Q: How can a binder grip a site built from two glycines, a cysteine and a few hydrophobic side chains, with opposite charges nearby? The target is a glutaredoxin domain-containing protein from Phaeovulum sp., and the binder is a nanobody.

Target sequence: MATTKIDIYTRPGCGYCVAAKRLLVQHNLPFKEYDLSIPEHADALHQRAPQARTVPQIFVGALHIGGFDNLNQKLSGRQDKPQ

Starting binder: QVQLVESGGGLVQAGGSLRLSCTASGRTISNDDVAWFRQAPGKERDRVSAIWGRINVIWYHDSVKGRFTISRDNAKNTVYLQMNSLKPEDTAVYYCAATSGYGDEEPSEYDYWGQGTQVTVSS

A: Glycines leave backbone exposed for close packing, while charged groups need water or a partner. All structures and binding effects here are computed, not measured. Numbering is sequential along each chain, with no antibody scheme.

Q: In the first trial, does p.Trp59Ser outperform the starting design?

A: No, it is predicted to do far worse. The binder's Trp59, in CDR2, rests against target Gly13. Serine probably cannot cover that exposed backbone as a broad ring does, and no reliable pose emerges.

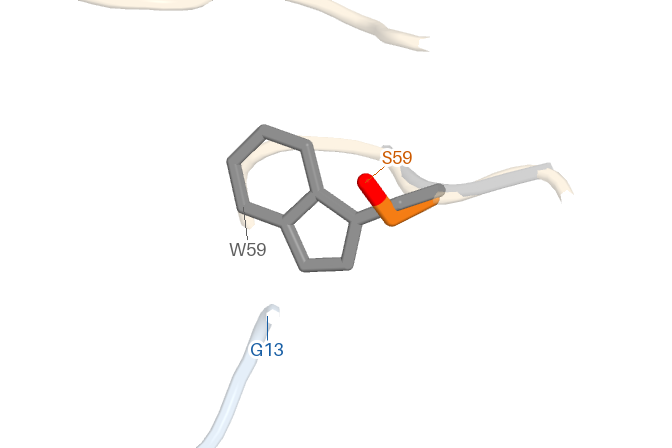
p.Trp59Ser near target Gly13, overlaid on the earlier pose, with the old side chain gray, the new one orange and target residues blue. In every panel, a dashed line is a polar contact in that particular model; some don't hold up in repeat predictions, and the text doesn't count them.

Q: Would you expect p.Tyr102Phe to destabilise the complex?

A: Yes, severely in the prediction. The binder's Tyr102, in CDR3, packs against target Tyr16 and Asp69 and hydrogen-bonds to Asp69. Removing only its hydroxyl leaves the binding mode uncertain, suggesting that this bond matters in the starting design.

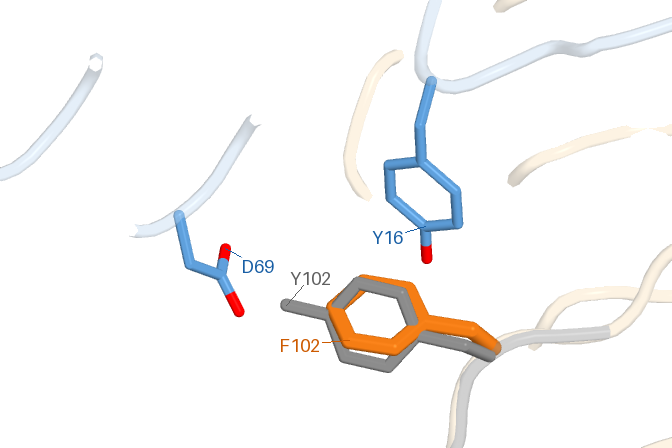
p.Tyr102Phe near target Tyr16 and Asp69, overlaid on the earlier pose.

Q: Does p.Asp33Gly make a weaker binder?

A: Yes, much weaker, as modelled. The binder's Asp33, in CDR1, touches and hydrogen-bonds to target Tyr16. Glycine removes the side chain and may loosen the loop, and the binder has no dependable placement.

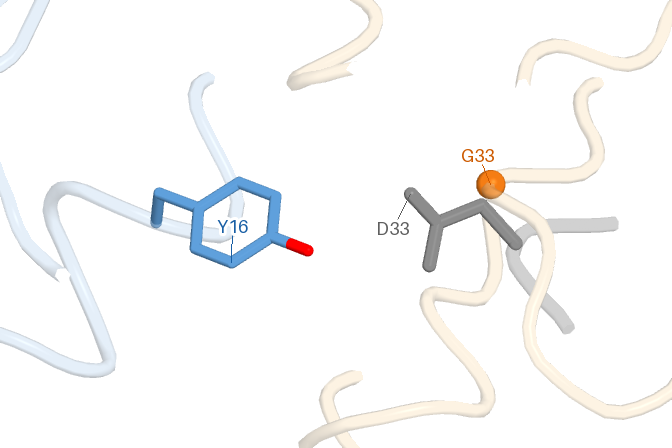
p.Asp33Gly near target Tyr16.

Q: Is p.Gly101Tyr/p.Tyr102Gln likely to make the binder stickier?

A: Yes, it is predicted to be stickier and becomes the running best. In CDR3, Gly101 only grazes target Tyr16, whereas Tyr101 takes over Tyr102's packing against target Tyr16 and Asp69 and its hydrogen bond to Asp69. Binder Gln102 now meets target Thr54. The pair seems to extend the interface, though neither substitution can be credited alone.

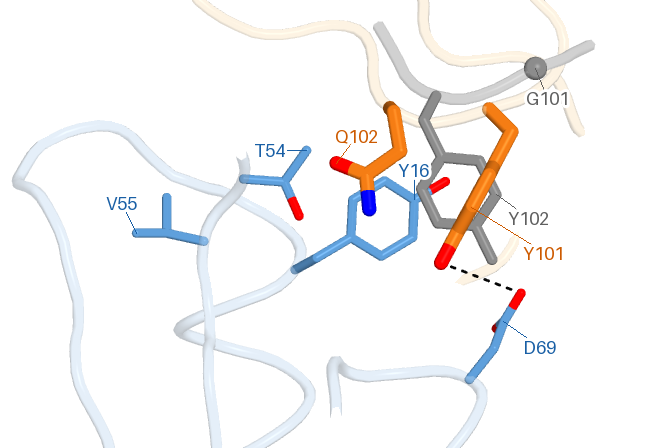
p.Gly101Tyr/p.Tyr102Gln with target Tyr16, Thr54, Val55 and Asp69.

Q: Is it correct that p.Val57Arg outperforms the running best?

A: Incorrect; it falls far behind in the prediction. The binder's Val57, in CDR2, sits against target Gly15 and Val18. Arginine keeps only the Val18 contact and brings positive charge near target Arg22, probably causing repulsion. Binder Arg54 and Gln102 gain packing on target Tyr16, but Tyr101 loses it, and hydrogen bonds to target Arg22 and Asp69 disappear.

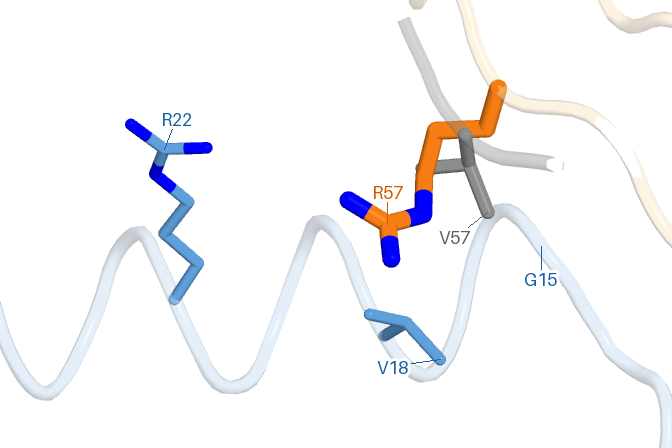
p.Val57Arg with target Gly15, Val18 and Arg22.

Q: Should p.Arg54Asp destabilise the complex?

A: Yes, the predicted loss is large. The binder's Arg54, in CDR2, forms a salt bridge with target Asp69. Aspartate would set one negative charge against another, which may explain why no convincing pose is found.

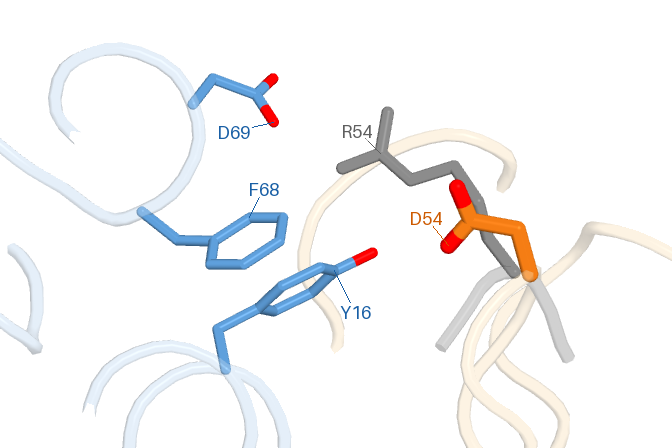
p.Arg54Asp with target Tyr16, Phe68 and Asp69, overlaid on the earlier pose.

Q: Does p.Ile55Val weaken binding?

A: No, predicted binding is stronger, and this becomes the running best. The binder's Ile55, in CDR2, nestles among target Gly15, Tyr16, Ala19 and Phe68. Valine gives up Gly15 but keeps the rest, plus a backbone hydrogen bond to target Arg22. One carbon fewer may fit more comfortably, though the contacts alone do not explain the gain.

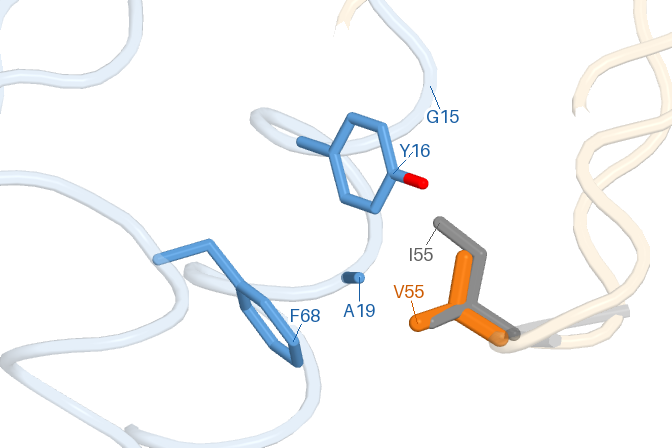
p.Ile55Val with target Gly15, Tyr16, Ala19 and Phe68.

Q: Is p.Trp52Ser likely to be stickier?

A: No, it is modelled as far less sticky. The binder's Trp52, in CDR2, lies across target Cys14, Gly15 and Tyr16. Serine presumably leaves that stretch uncovered, and the complex cannot be placed reliably.

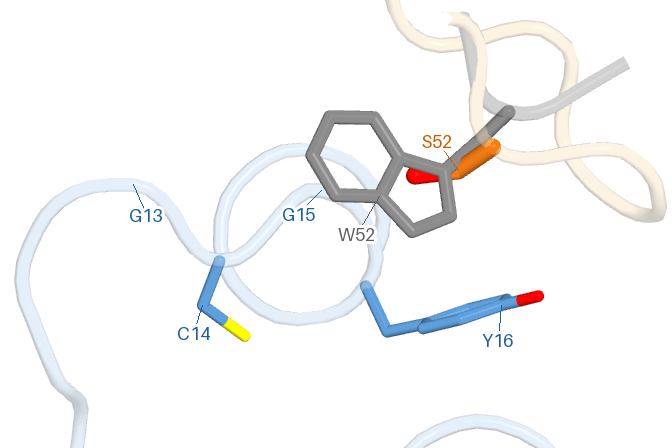
p.Trp52Ser with target Gly13, Cys14, Gly15 and Tyr16.

Q: Does p.Trp52Tyr/p.Val55Trp outperform the running best?

A: No, it is predicted to underperform badly, with no trustworthy pose. Tyrosine offers a smaller ring to target Cys14, Gly15 and Tyr16, while tryptophan may crowd the space beside target Ala19 and Phe68. Either or both could be responsible.

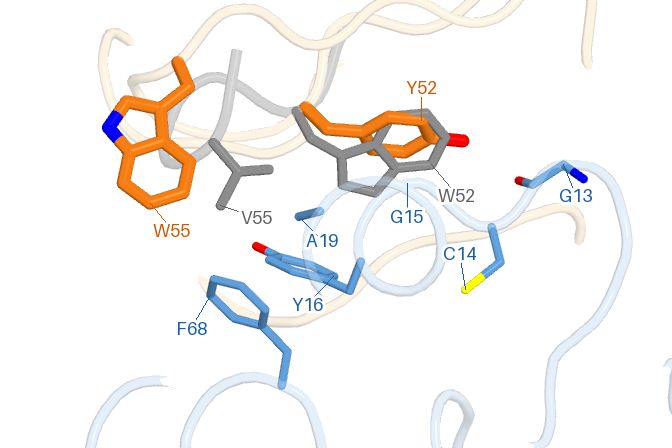
p.Trp52Tyr/p.Val55Trp with target Gly13 to Tyr16, Ala19 and Phe68, overlaid on the earlier pose.

Q: Would you expect p.Arg54Asn to destabilise the complex?

A: Yes, it is predicted to be much less stable. Asparagine loses the salt bridge to target Asp69 and merely brushes target Tyr16. Since a neutral residue also fares poorly, arginine's charge and reach seem valuable in themselves.

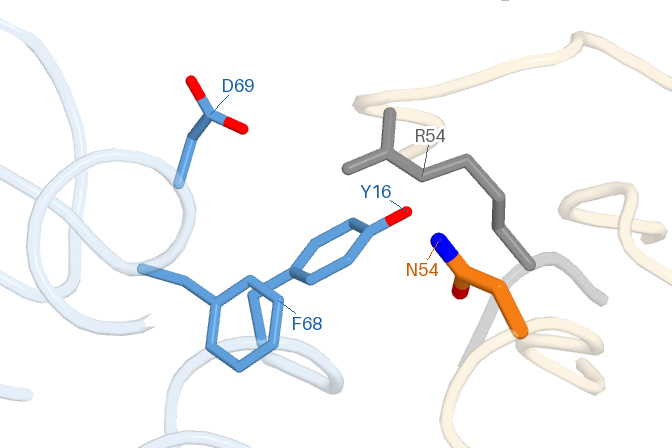
p.Arg54Asn with target Tyr16, Phe68 and Asp69.

Q: Does p.Arg54Tyr/p.Val57Ile make a weaker binder?

A: Yes, far weaker in the prediction, with the pose unresolved. Tyrosine cannot form the salt bridge to target Asp69, and isoleucine adds bulk where valine meets target Gly15 and Val18. Losing arginine fits the earlier trials, but isoleucine's share is unknown.

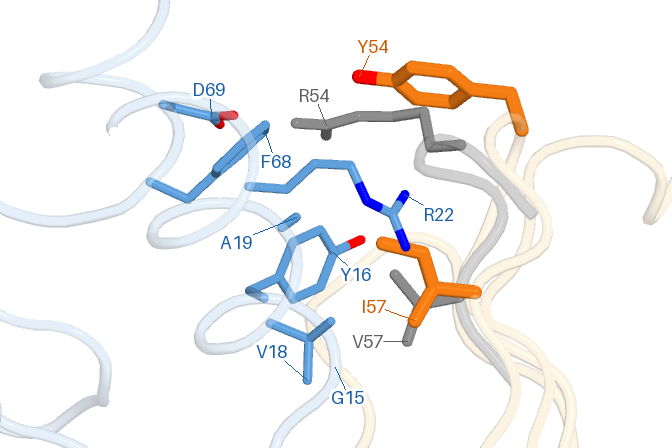
p.Arg54Tyr/p.Val57Ile with target Gly15, Val18, Arg22 and Asp69, overlaid on the earlier pose.

Q: Is p.Asn56Gly/p.Tyr101Val likely to make the binder stickier?

A: No, predicted binding drops steeply, and no clear pose remains. The binder's Asn56, in CDR2, only skims target Arg22, but glycine could loosen that loop. Valine lacks Tyr101's ring and hydroxyl for target Tyr16 and Asp69. The two effects cannot be separated.

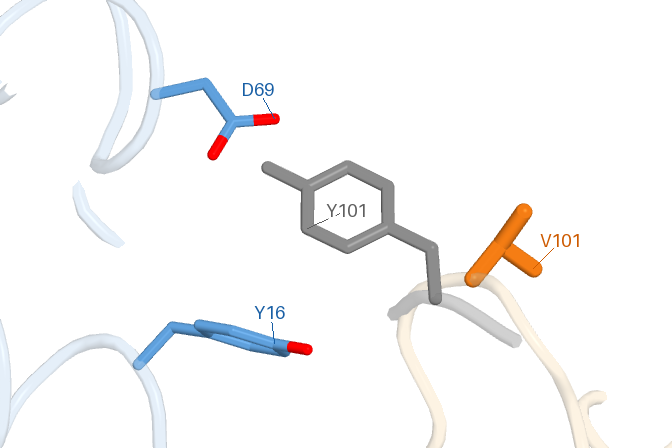
p.Tyr101Val with target Tyr16 and Asp69, overlaid on the earlier pose.

Q: Is it correct that p.Tyr101Lys outperforms the running best?

A: Incorrect; predicted performance is about level, and the running best stays. Lysine gives up the contacts with target Asp69 and hardly reaches target Tyr16, while binder Gln102 gains packing on Tyr16. That may compensate, so tyrosine seems dispensable here.

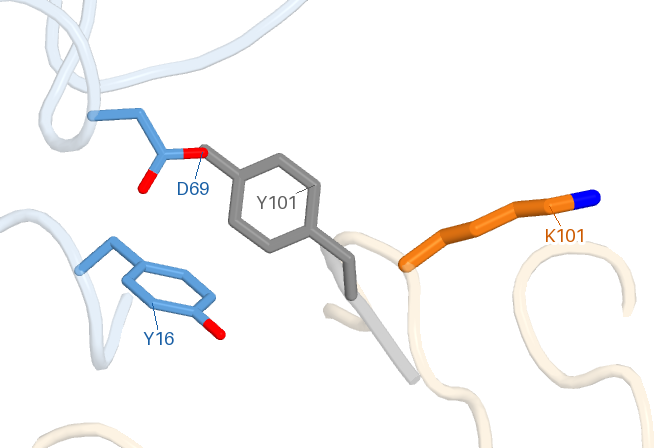
p.Tyr101Lys with target Tyr16 and Asp69.

Q: Would p.Asp33Val destabilise the complex?

A: No, it is predicted to stabilise it, giving a new running best. Valine loses aspartate's hydrogen bond to target Tyr16 and scarcely touches that ring. Binder Tyr101 also stops packing against target Tyr16 and Asp69. However, binder Arg54 now leans on Tyr16, and Gln102 hydrogen-bonds to the backbone of the target's Val55. The benefit may come from this rearrangement.

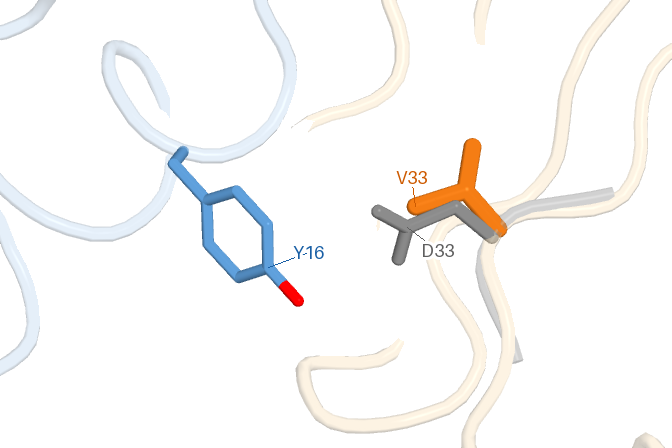
p.Asp33Val near target Tyr16.

Q: Does p.Val33Ser weaken binding?

A: Yes, predicted binding is weaker. Both residues make only glancing contact with target Tyr16, and binder Gln102 even gains packing there, so the contacts do not explain the loss. Valine may support the surrounding loops better than serine or glycine.

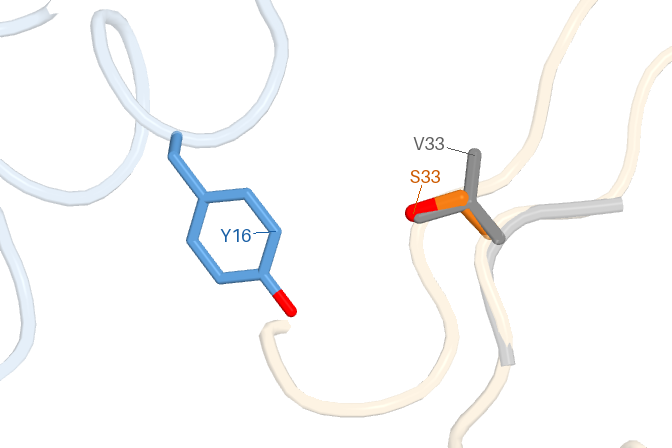
p.Val33Ser near target Tyr16.

Q: Is p.Val57Glu likely to be stickier?

A: No, it is predicted to be less sticky. Glutamate keeps contact with target Gly15 and Val18 and gains a salt bridge to target Arg22, but loses valine's contact with target Ala19. The bridge perhaps fails to repay the cost of moving a charge from water onto a hydrophobic patch.

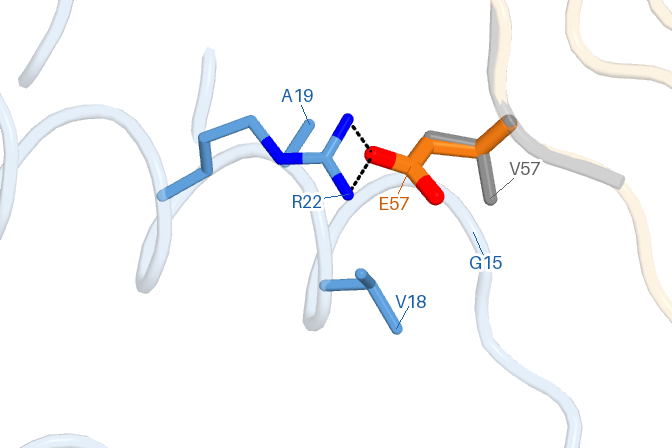
p.Val57Glu with target Gly15, Val18, Ala19 and Arg22.

Q: Which design comes out best overall?

A: The one carrying p.Asp33Val/p.Ile55Val/p.Gly101Tyr/p.Tyr102Gln. It is predicted to bind far better than the start, with a confidently modelled interface.

Final binder: QVQLVESGGGLVQAGGSLRLSCTASGRTISNDVVAWFRQAPGKERDRVSAIWGRVNVIWYHDSVKGRFTISRDNAKNTVYLQMNSLKPEDTAVYYCAATSYQGDEEPSEYDYWGQGTQVTVSS

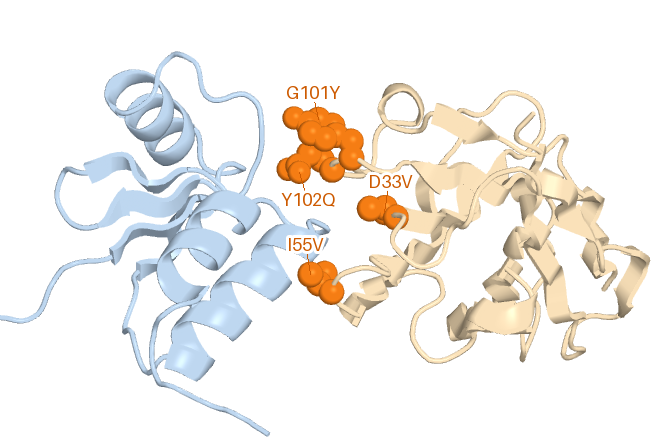
The final complex, with the target pale blue, the binder pale orange and side chains that differ from the start as orange spheres.

Q: What does this target want from a binder?

A: The predictions favor an interface carried mainly by CDR2. Broad rings at binder Trp52 and Trp59 cover target Gly13, Gly15 and Tyr16, and the long, positive Arg54 pairs with target Asp69. Compact hydrophobic side chains suit binder positions 55, against target Tyr16, Ala19 and Phe68, and 57, against target Gly15, Val18 and Ala19.

Around this core, binder Gln102 and framework Arg47 hydrogen-bond to target backbone, and Asn56 makes a backbone hydrogen bond with target Arg22. Valine is favored at binder position 33, while 101 accepts tyrosine or lysine. The predictions argue against shrinking either tryptophan to serine, replacing Arg54, putting glycine or serine at 33, or placing either charge at 57, even one that forms a salt bridge.